The target was a CoA-binding domain-containing protein from Bacillota, possibly represented here by a single domain. The site examined consisted mostly of loops, with neighboring parts of helices and a strand, and it mixed nonpolar and charged side chains.

Target sequence: MTIKDALAEKVWAVIGATHKTDKFGYKIYKCLKEHGYEVYPVNPNVESIDGDTCYPSLSALPVVPSVVDFVVPEAAGLAAIDECKQLGIKMIWLQPGADKPAVLAKAQEVGLDYIQDCVLVQLP

Starting nanobody (VHH) sequence: QVQLQESGGGLVQAGESLRLSCAASGGISNIYSMGWFRQAPGKEREFVASIKLSNGSTYAMDFVKGRFTISRDNSKNTLYLQMNSLKPEDTAVYYCAALVLYEDDDEIDPELYWGQGTQVTVSS

All structures were computed, and the effects on binding are estimates that no experiment has tested. Residues are numbered sequentially along each chain, not by an antibody scheme. Each mutant was made from, and compared with, the best design so far, called the template. The first template was the starting nanobody, which could not be placed reliably on the target.

## Mutant 1: K52T

The replacement K52T, in CDR2, was expected to reduce affinity. Threonine is shorter than lysine and uncharged, but neither design had a dependable binding mode, so no contact could explain the result. Lys52 was retained.

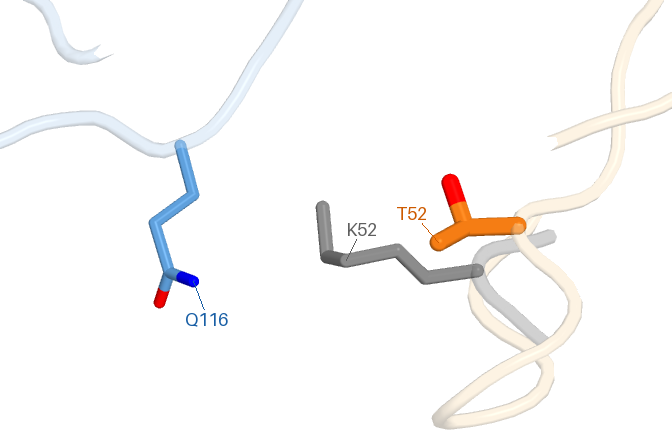
K52T beside target Gln116, with the old side chain in gray, the new one in orange and the target in blue. These views use one predicted model apiece and draw its polar contacts as dashes; the text goes by what most predictions agree on, which may be fewer bonds.

## Mutant 2: I108L

In CDR3, I108L left predicted affinity essentially unchanged. Moving the branch point of this nonpolar side chain did not settle the nanobody's position on the target, and the template kept Ile108.

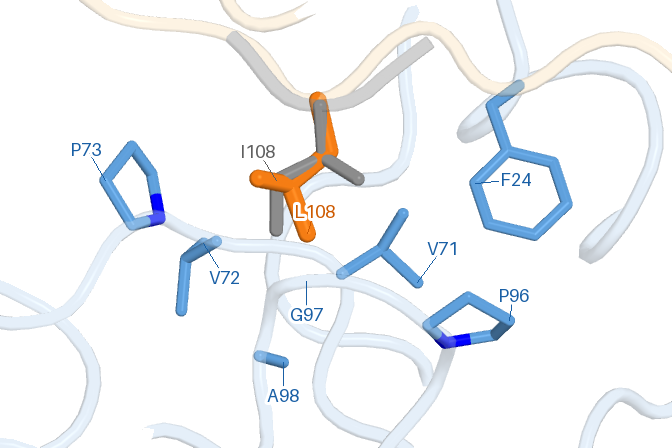
I108L among target residues including Phe24, Val72, Gly97 and Ala98.

## Mutant 3: K52S

K52S was expected to hurt binding. Serine, like threonine, put a short hydroxyl-bearing side chain in place of the lysine. The complex was again too uncertain to reveal a cause, and the mutant was set aside.

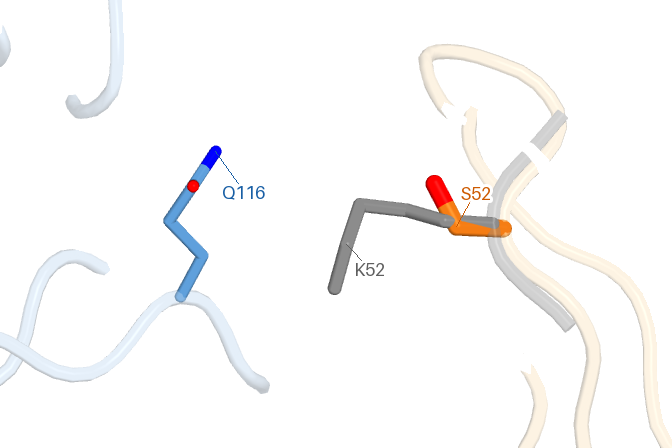
K52S beside target Gln116.

## Mutant 4: P110V

The CDR3 replacement P110V was expected to enhance affinity greatly. The previously unplaced nanobody now adopted a well-defined position, with its Val110 against target Phe24. Valine offers a compact nonpolar surface to an aromatic ring, and removing proline may also have freed the loop backbone to fit. This mutant became the template.

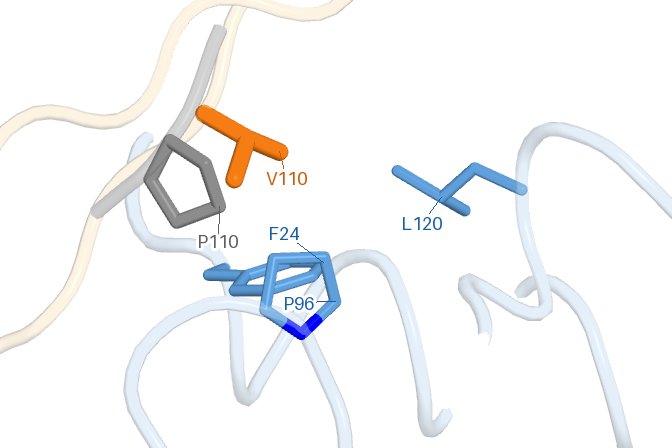
P110V with target Phe24, Pro96 and Leu120.

## Mutant 5: Y32V

In CDR1, Y32V was expected to reduce affinity sharply. The template's Tyr32 lay against target Pro96 and Asp99 and formed a hydrogen bond to the aspartate. With valine, which has neither a broad ring nor a side-chain donor, no reliable complex emerged. Tyr32 stayed.

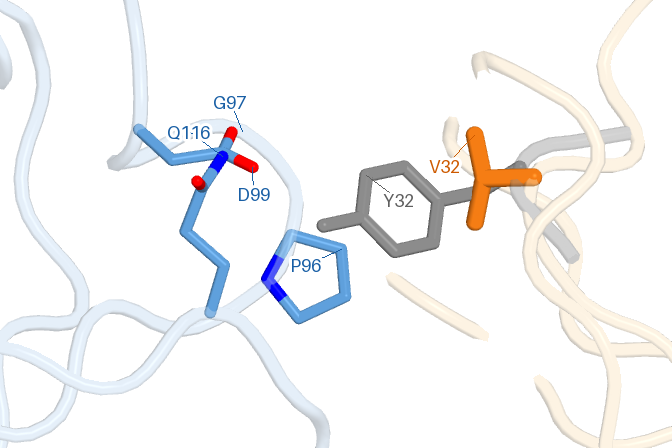
Y32V with target Pro96, Gly97, Asp99 and Gln116.

## Mutant 6: Y59H

Y59H, in CDR2, was expected neither to help nor to hurt. Tyr59 touched target Ile3 and Gln122, whereas the smaller histidine reached only Ile3. Elsewhere, binder Ile108 gained contact with target Ala98, perhaps offsetting the loss. The template was unchanged.

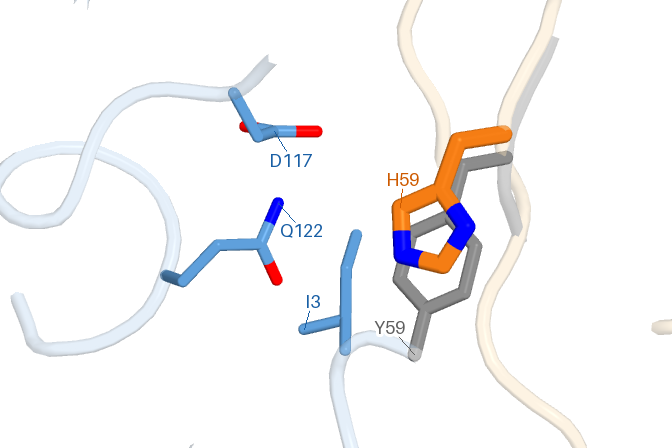
Y59H with target Ile3, Asp117 and Gln122.

## Mutant 7: V110L

A large reduction in affinity was expected from V110L. Val110 had rested on target Phe24, but the leucine mutant could not be positioned with confidence. Since both side chains are nonpolar, the difference probably lay in valine's smaller size or its branching next to the backbone. Val110 was kept.

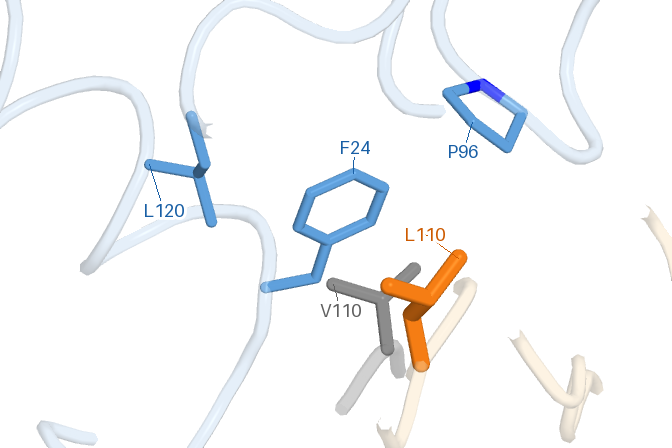
V110L with target Phe24, Pro96 and Leu120.

## Mutant 8: L112H

The CDR3 replacement L112H made little difference to expected affinity. Leu112 only grazed target Val121, and histidine found no lasting partner. Binder Glu103 and Ile108 gained contact with target Pro73, and Ile108 also with Ala98. Meanwhile, binder Phe37 and Tyr59 parted from target Pro124 and Gln122, respectively, and binder Lys52 lost its hydrogen bond to target Gln116. These shifts may have canceled out, and the replacement was not adopted.

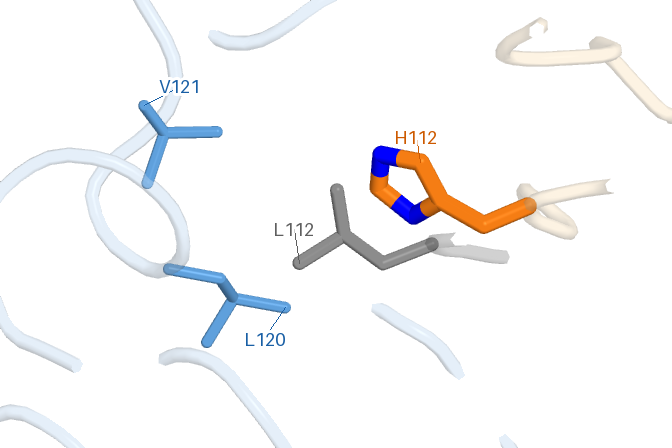
L112H beside target Leu120 and Val121.

## Mutant 9: K52D

K52D was expected to hurt binding severely. In the template, Lys52 donated a hydrogen bond to the backbone of target Gln116; the mutant had no dependable binding mode. Aspartate cannot donate that bond and, like threonine and serine, was probably too short to reach. Its negative charge may also have been unwelcome near target Asp117. The template kept Lys52.

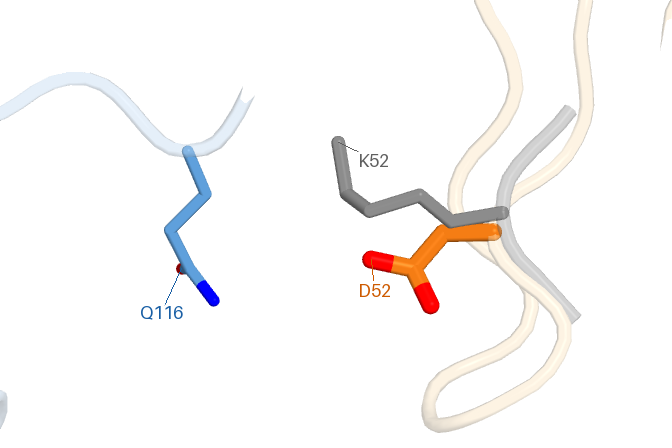
K52D beside target Gln116.

## Mutant 10: Y32Q

With Y32Q, affinity was expected to fall steeply. The defined complex, in which Tyr32 met target Pro96 and Asp99, gave way to an uncertain one. Glutamine can donate hydrogen bonds yet fared as poorly as valine, suggesting that the aromatic ring mattered. The mutant was discarded.

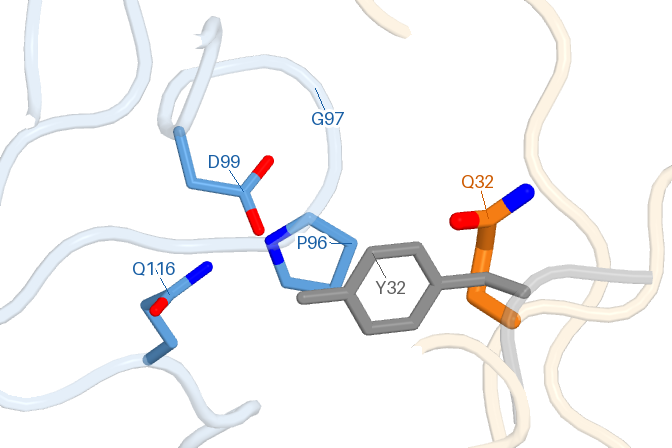
Y32Q with target Pro96, Gly97, Asp99 and Gln116.

## Mutant 11: V110H

V110H was expected to reduce affinity greatly. Exchanging the valine that met target Phe24 for a larger, more polar ring left the nanobody without a credible placement. Taken with proline and leucine, this result implied a narrow preference for valine's compact shape, and Val110 remained.

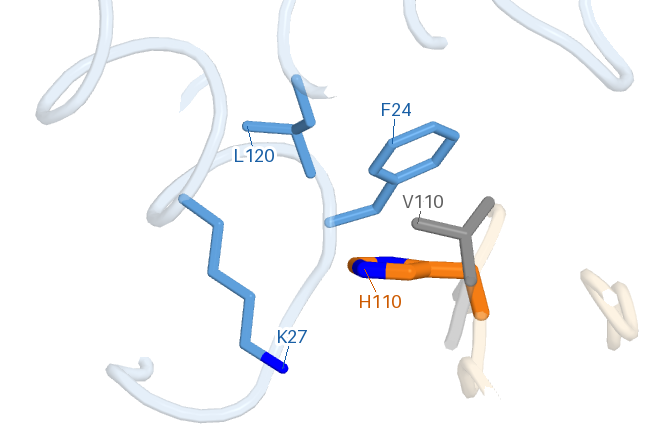
V110H with target Phe24, Lys27 and Leu120.

## Mutant 12: E103Q

No appreciable change in affinity was expected from E103Q, in CDR3. Glu103 formed a salt bridge with target Lys100. The neutral glutamine hydrogen-bonded to that lysine instead, and also lay against target Gly97 and bonded to its backbone. Binder Phe47 and Ile108 gained contact with target Pro124 and Ala98, respectively, while binder Glu107 lost its salt bridge to target Lys20. The trade appeared even, and Glu103 was retained.

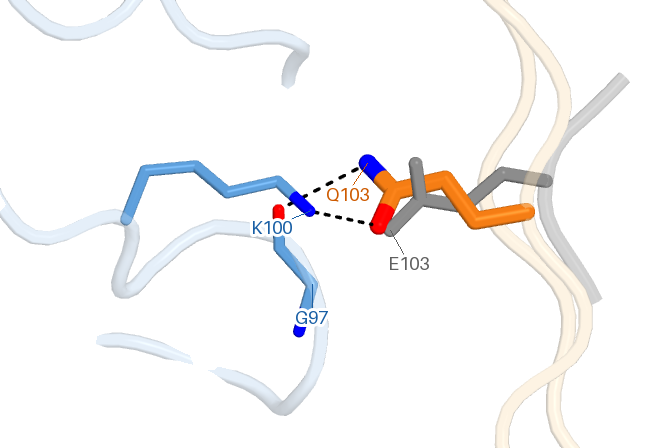
E103Q with target Gly97 and Lys100.

## Mutant 13: Y32W

Y32W was expected to enhance affinity. Tryptophan preserved tyrosine's packing against target Pro96 and Asp99, along with the hydrogen bond to Asp99, and extended to Gln116 and Asp117. Its indole combines a donor with a wider aromatic face, which plausibly explained the contrast with valine and glutamine. This mutant became the template.

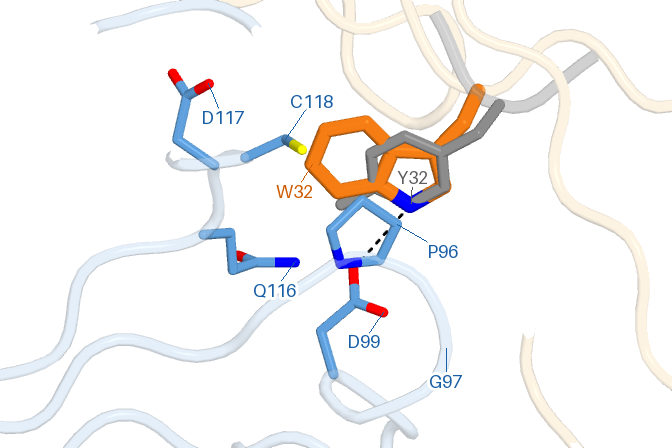
Y32W with target residues including Pro96, Asp99, Gln116 and Asp117.

## Mutant 14: K52T and Y59L

Together, K52T and Y59L were expected to hurt binding. Lys52 had both packed against target Gln116 and bonded to its backbone, whereas threonine made no persistent contact. Leu59 kept tyrosine's contact with target Ile3 but not with Gln122. A new hydrogen bond from binder Asp109 to the backbone of target Phe24 apparently did not compensate. K52T had been unfavorable alone in an earlier template, but the share due to Y59L was unknown. Neither was kept.

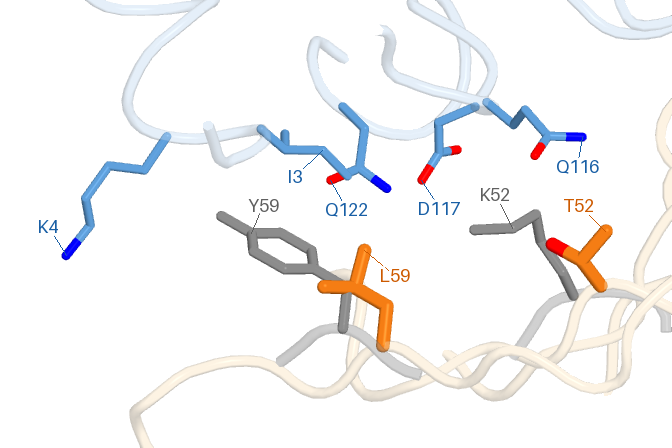
K52T and Y59L with target residues including Ile3, Gln116 and Gln122.

## Mutant 15: E107D

The CDR3 replacement E107D was predicted to be neutral for affinity. The shorter aspartate maintained glutamate's salt bridge to target Lys23 and also packed against that lysine. Either acid seemed adequate, and the template kept Glu107.

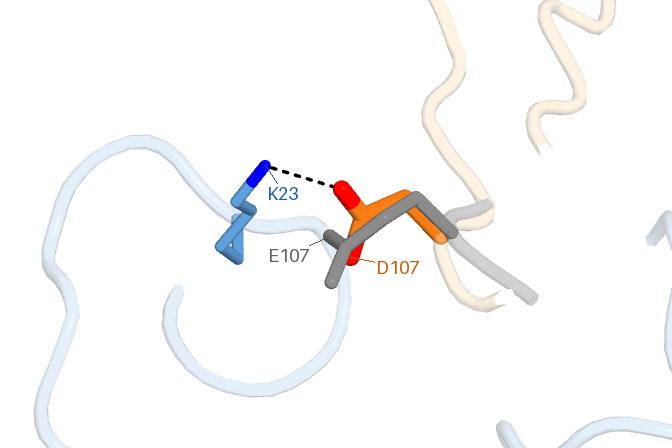
E107D beside target Lys23.

## Mutant 16: L101V

L101V, also in CDR3, was expected to help binding. Both side chains lay against target Pro96 and Gly97, but with valine, binder Ile108 reached target Ala98 and binder Asp109 bonded to the backbone of target Phe24. The smaller residue may have let the loop settle closer, although each of these contacts had appeared before without a net benefit. Val101 was carried forward.

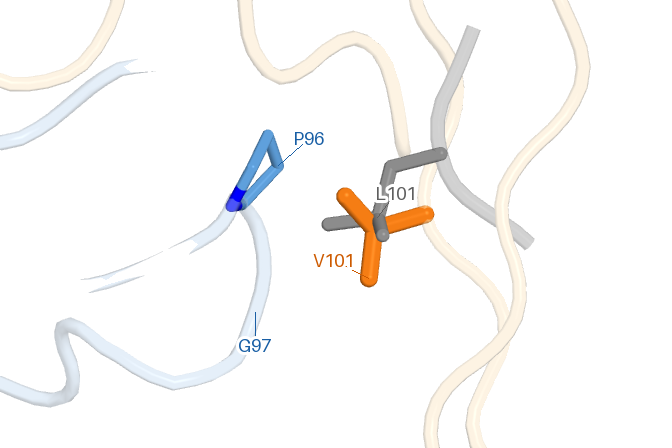
L101V with target Pro96 and Gly97.

## Mutant 17: K52L and L112M

Combining K52L with L112M was expected to enhance affinity. Leu52 gave up lysine's hydrogen bond but still packed against target Gln116, suggesting that reaching this residue mattered more than bonding to it. Met112 brushed target Val121, where Leu112 had made no stable contact in this template. Neither replacement was tested alone, so neither could be credited separately. Both entered the template.

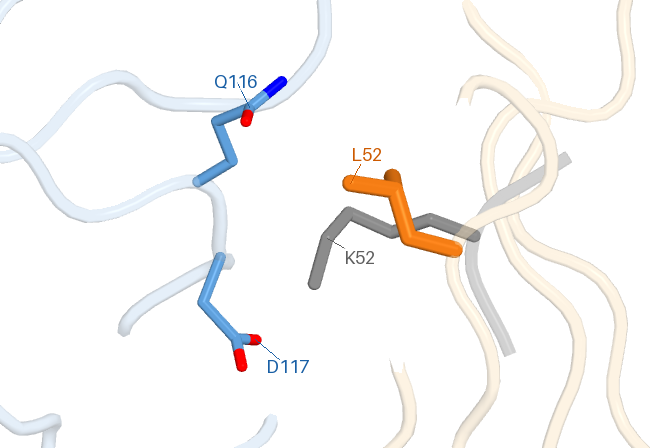
K52L with target Gln116 and Asp117.

## Mutant 18: D106V and M112N

The CDR3 pair D106V and M112N was expected to reduce affinity. Residue 106 only skimmed target Pro73 as either aspartate or valine, while Asn112 lost methionine's light touch on target Val121. Binder Glu107 gained packing against target Lys23, and binder Ile108 shifted from target Phe24 to Pro73. Leaving Phe24 may have been costly, but the effect could not be assigned to either replacement. Both were rejected.

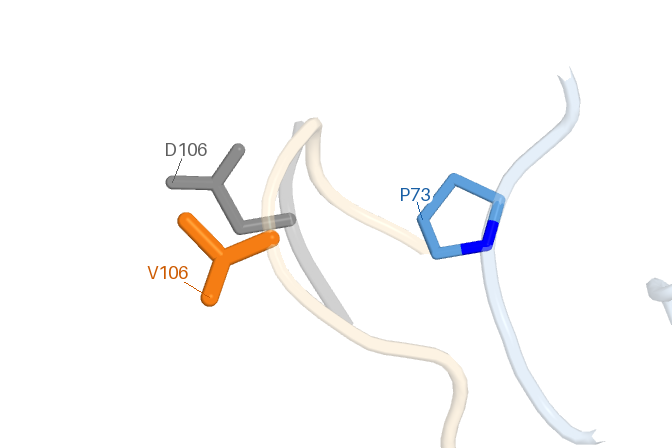
D106V beside target Pro73.

## The resulting design

The best design was mutant 17, which carried Y32W, K52L, L101V, P110V and L112M. It had a confidently modeled interface and was expected to bind far better than the starting nanobody.

Final sequence: QVQLQESGGGLVQAGESLRLSCAASGGISNIWSMGWFRQAPGKEREFVASILLSNGSTYAMDFVKGRFTISRDNSKNTLYLQMNSLKPEDTAVYYCAALVVYEDDDEIDVEMYWGQGTQVTVSS

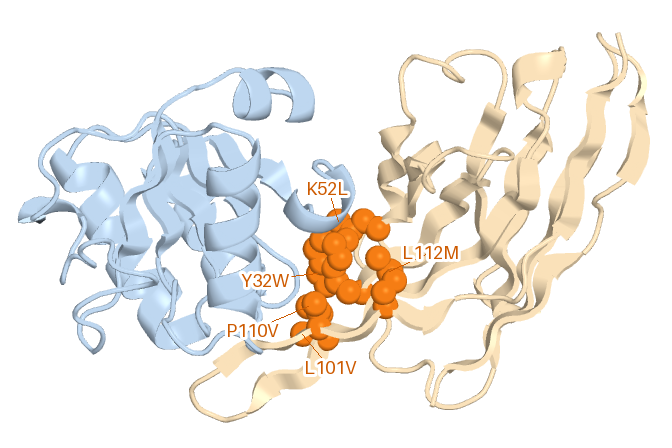
The whole final complex, with the target in pale blue, the binder in pale orange and the side chains that differ from the start as orange spheres.

The predictions favored a binder that covered target Phe24 and the loop around Pro96 with closely fitted nonpolar side chains. In CDR3, Val110 met target Phe24, Ile108 spanned Phe24, Val72, Gly97 and Ala98, and binder Leu99 and Val101 lay against Pro96. Valine was preferred to leucine at both 101 and 110. Binder position 32 called for a large aromatic residue able to hydrogen-bond to target Asp99, with tryptophan the best of those tried. Position 52 appeared to need enough hydrocarbon length to reach target Gln116.

Around this core, binder Phe47 and Tyr59 together covered target Ile3, Val121 and Gln122. Acidic binder residues paired with target lysines: Asp62 with Lys4, Glu103 with Lys100, and Glu107 with Lys20 and Lys23. This periphery seemed more forgiving, since His59, Gln103 and Asp107 were each tolerated.

The choices to avoid, according to the models, were nonaromatic valine or glutamine at binder position 32, short polar or acidic residues at 52, and proline, leucine or histidine at 110.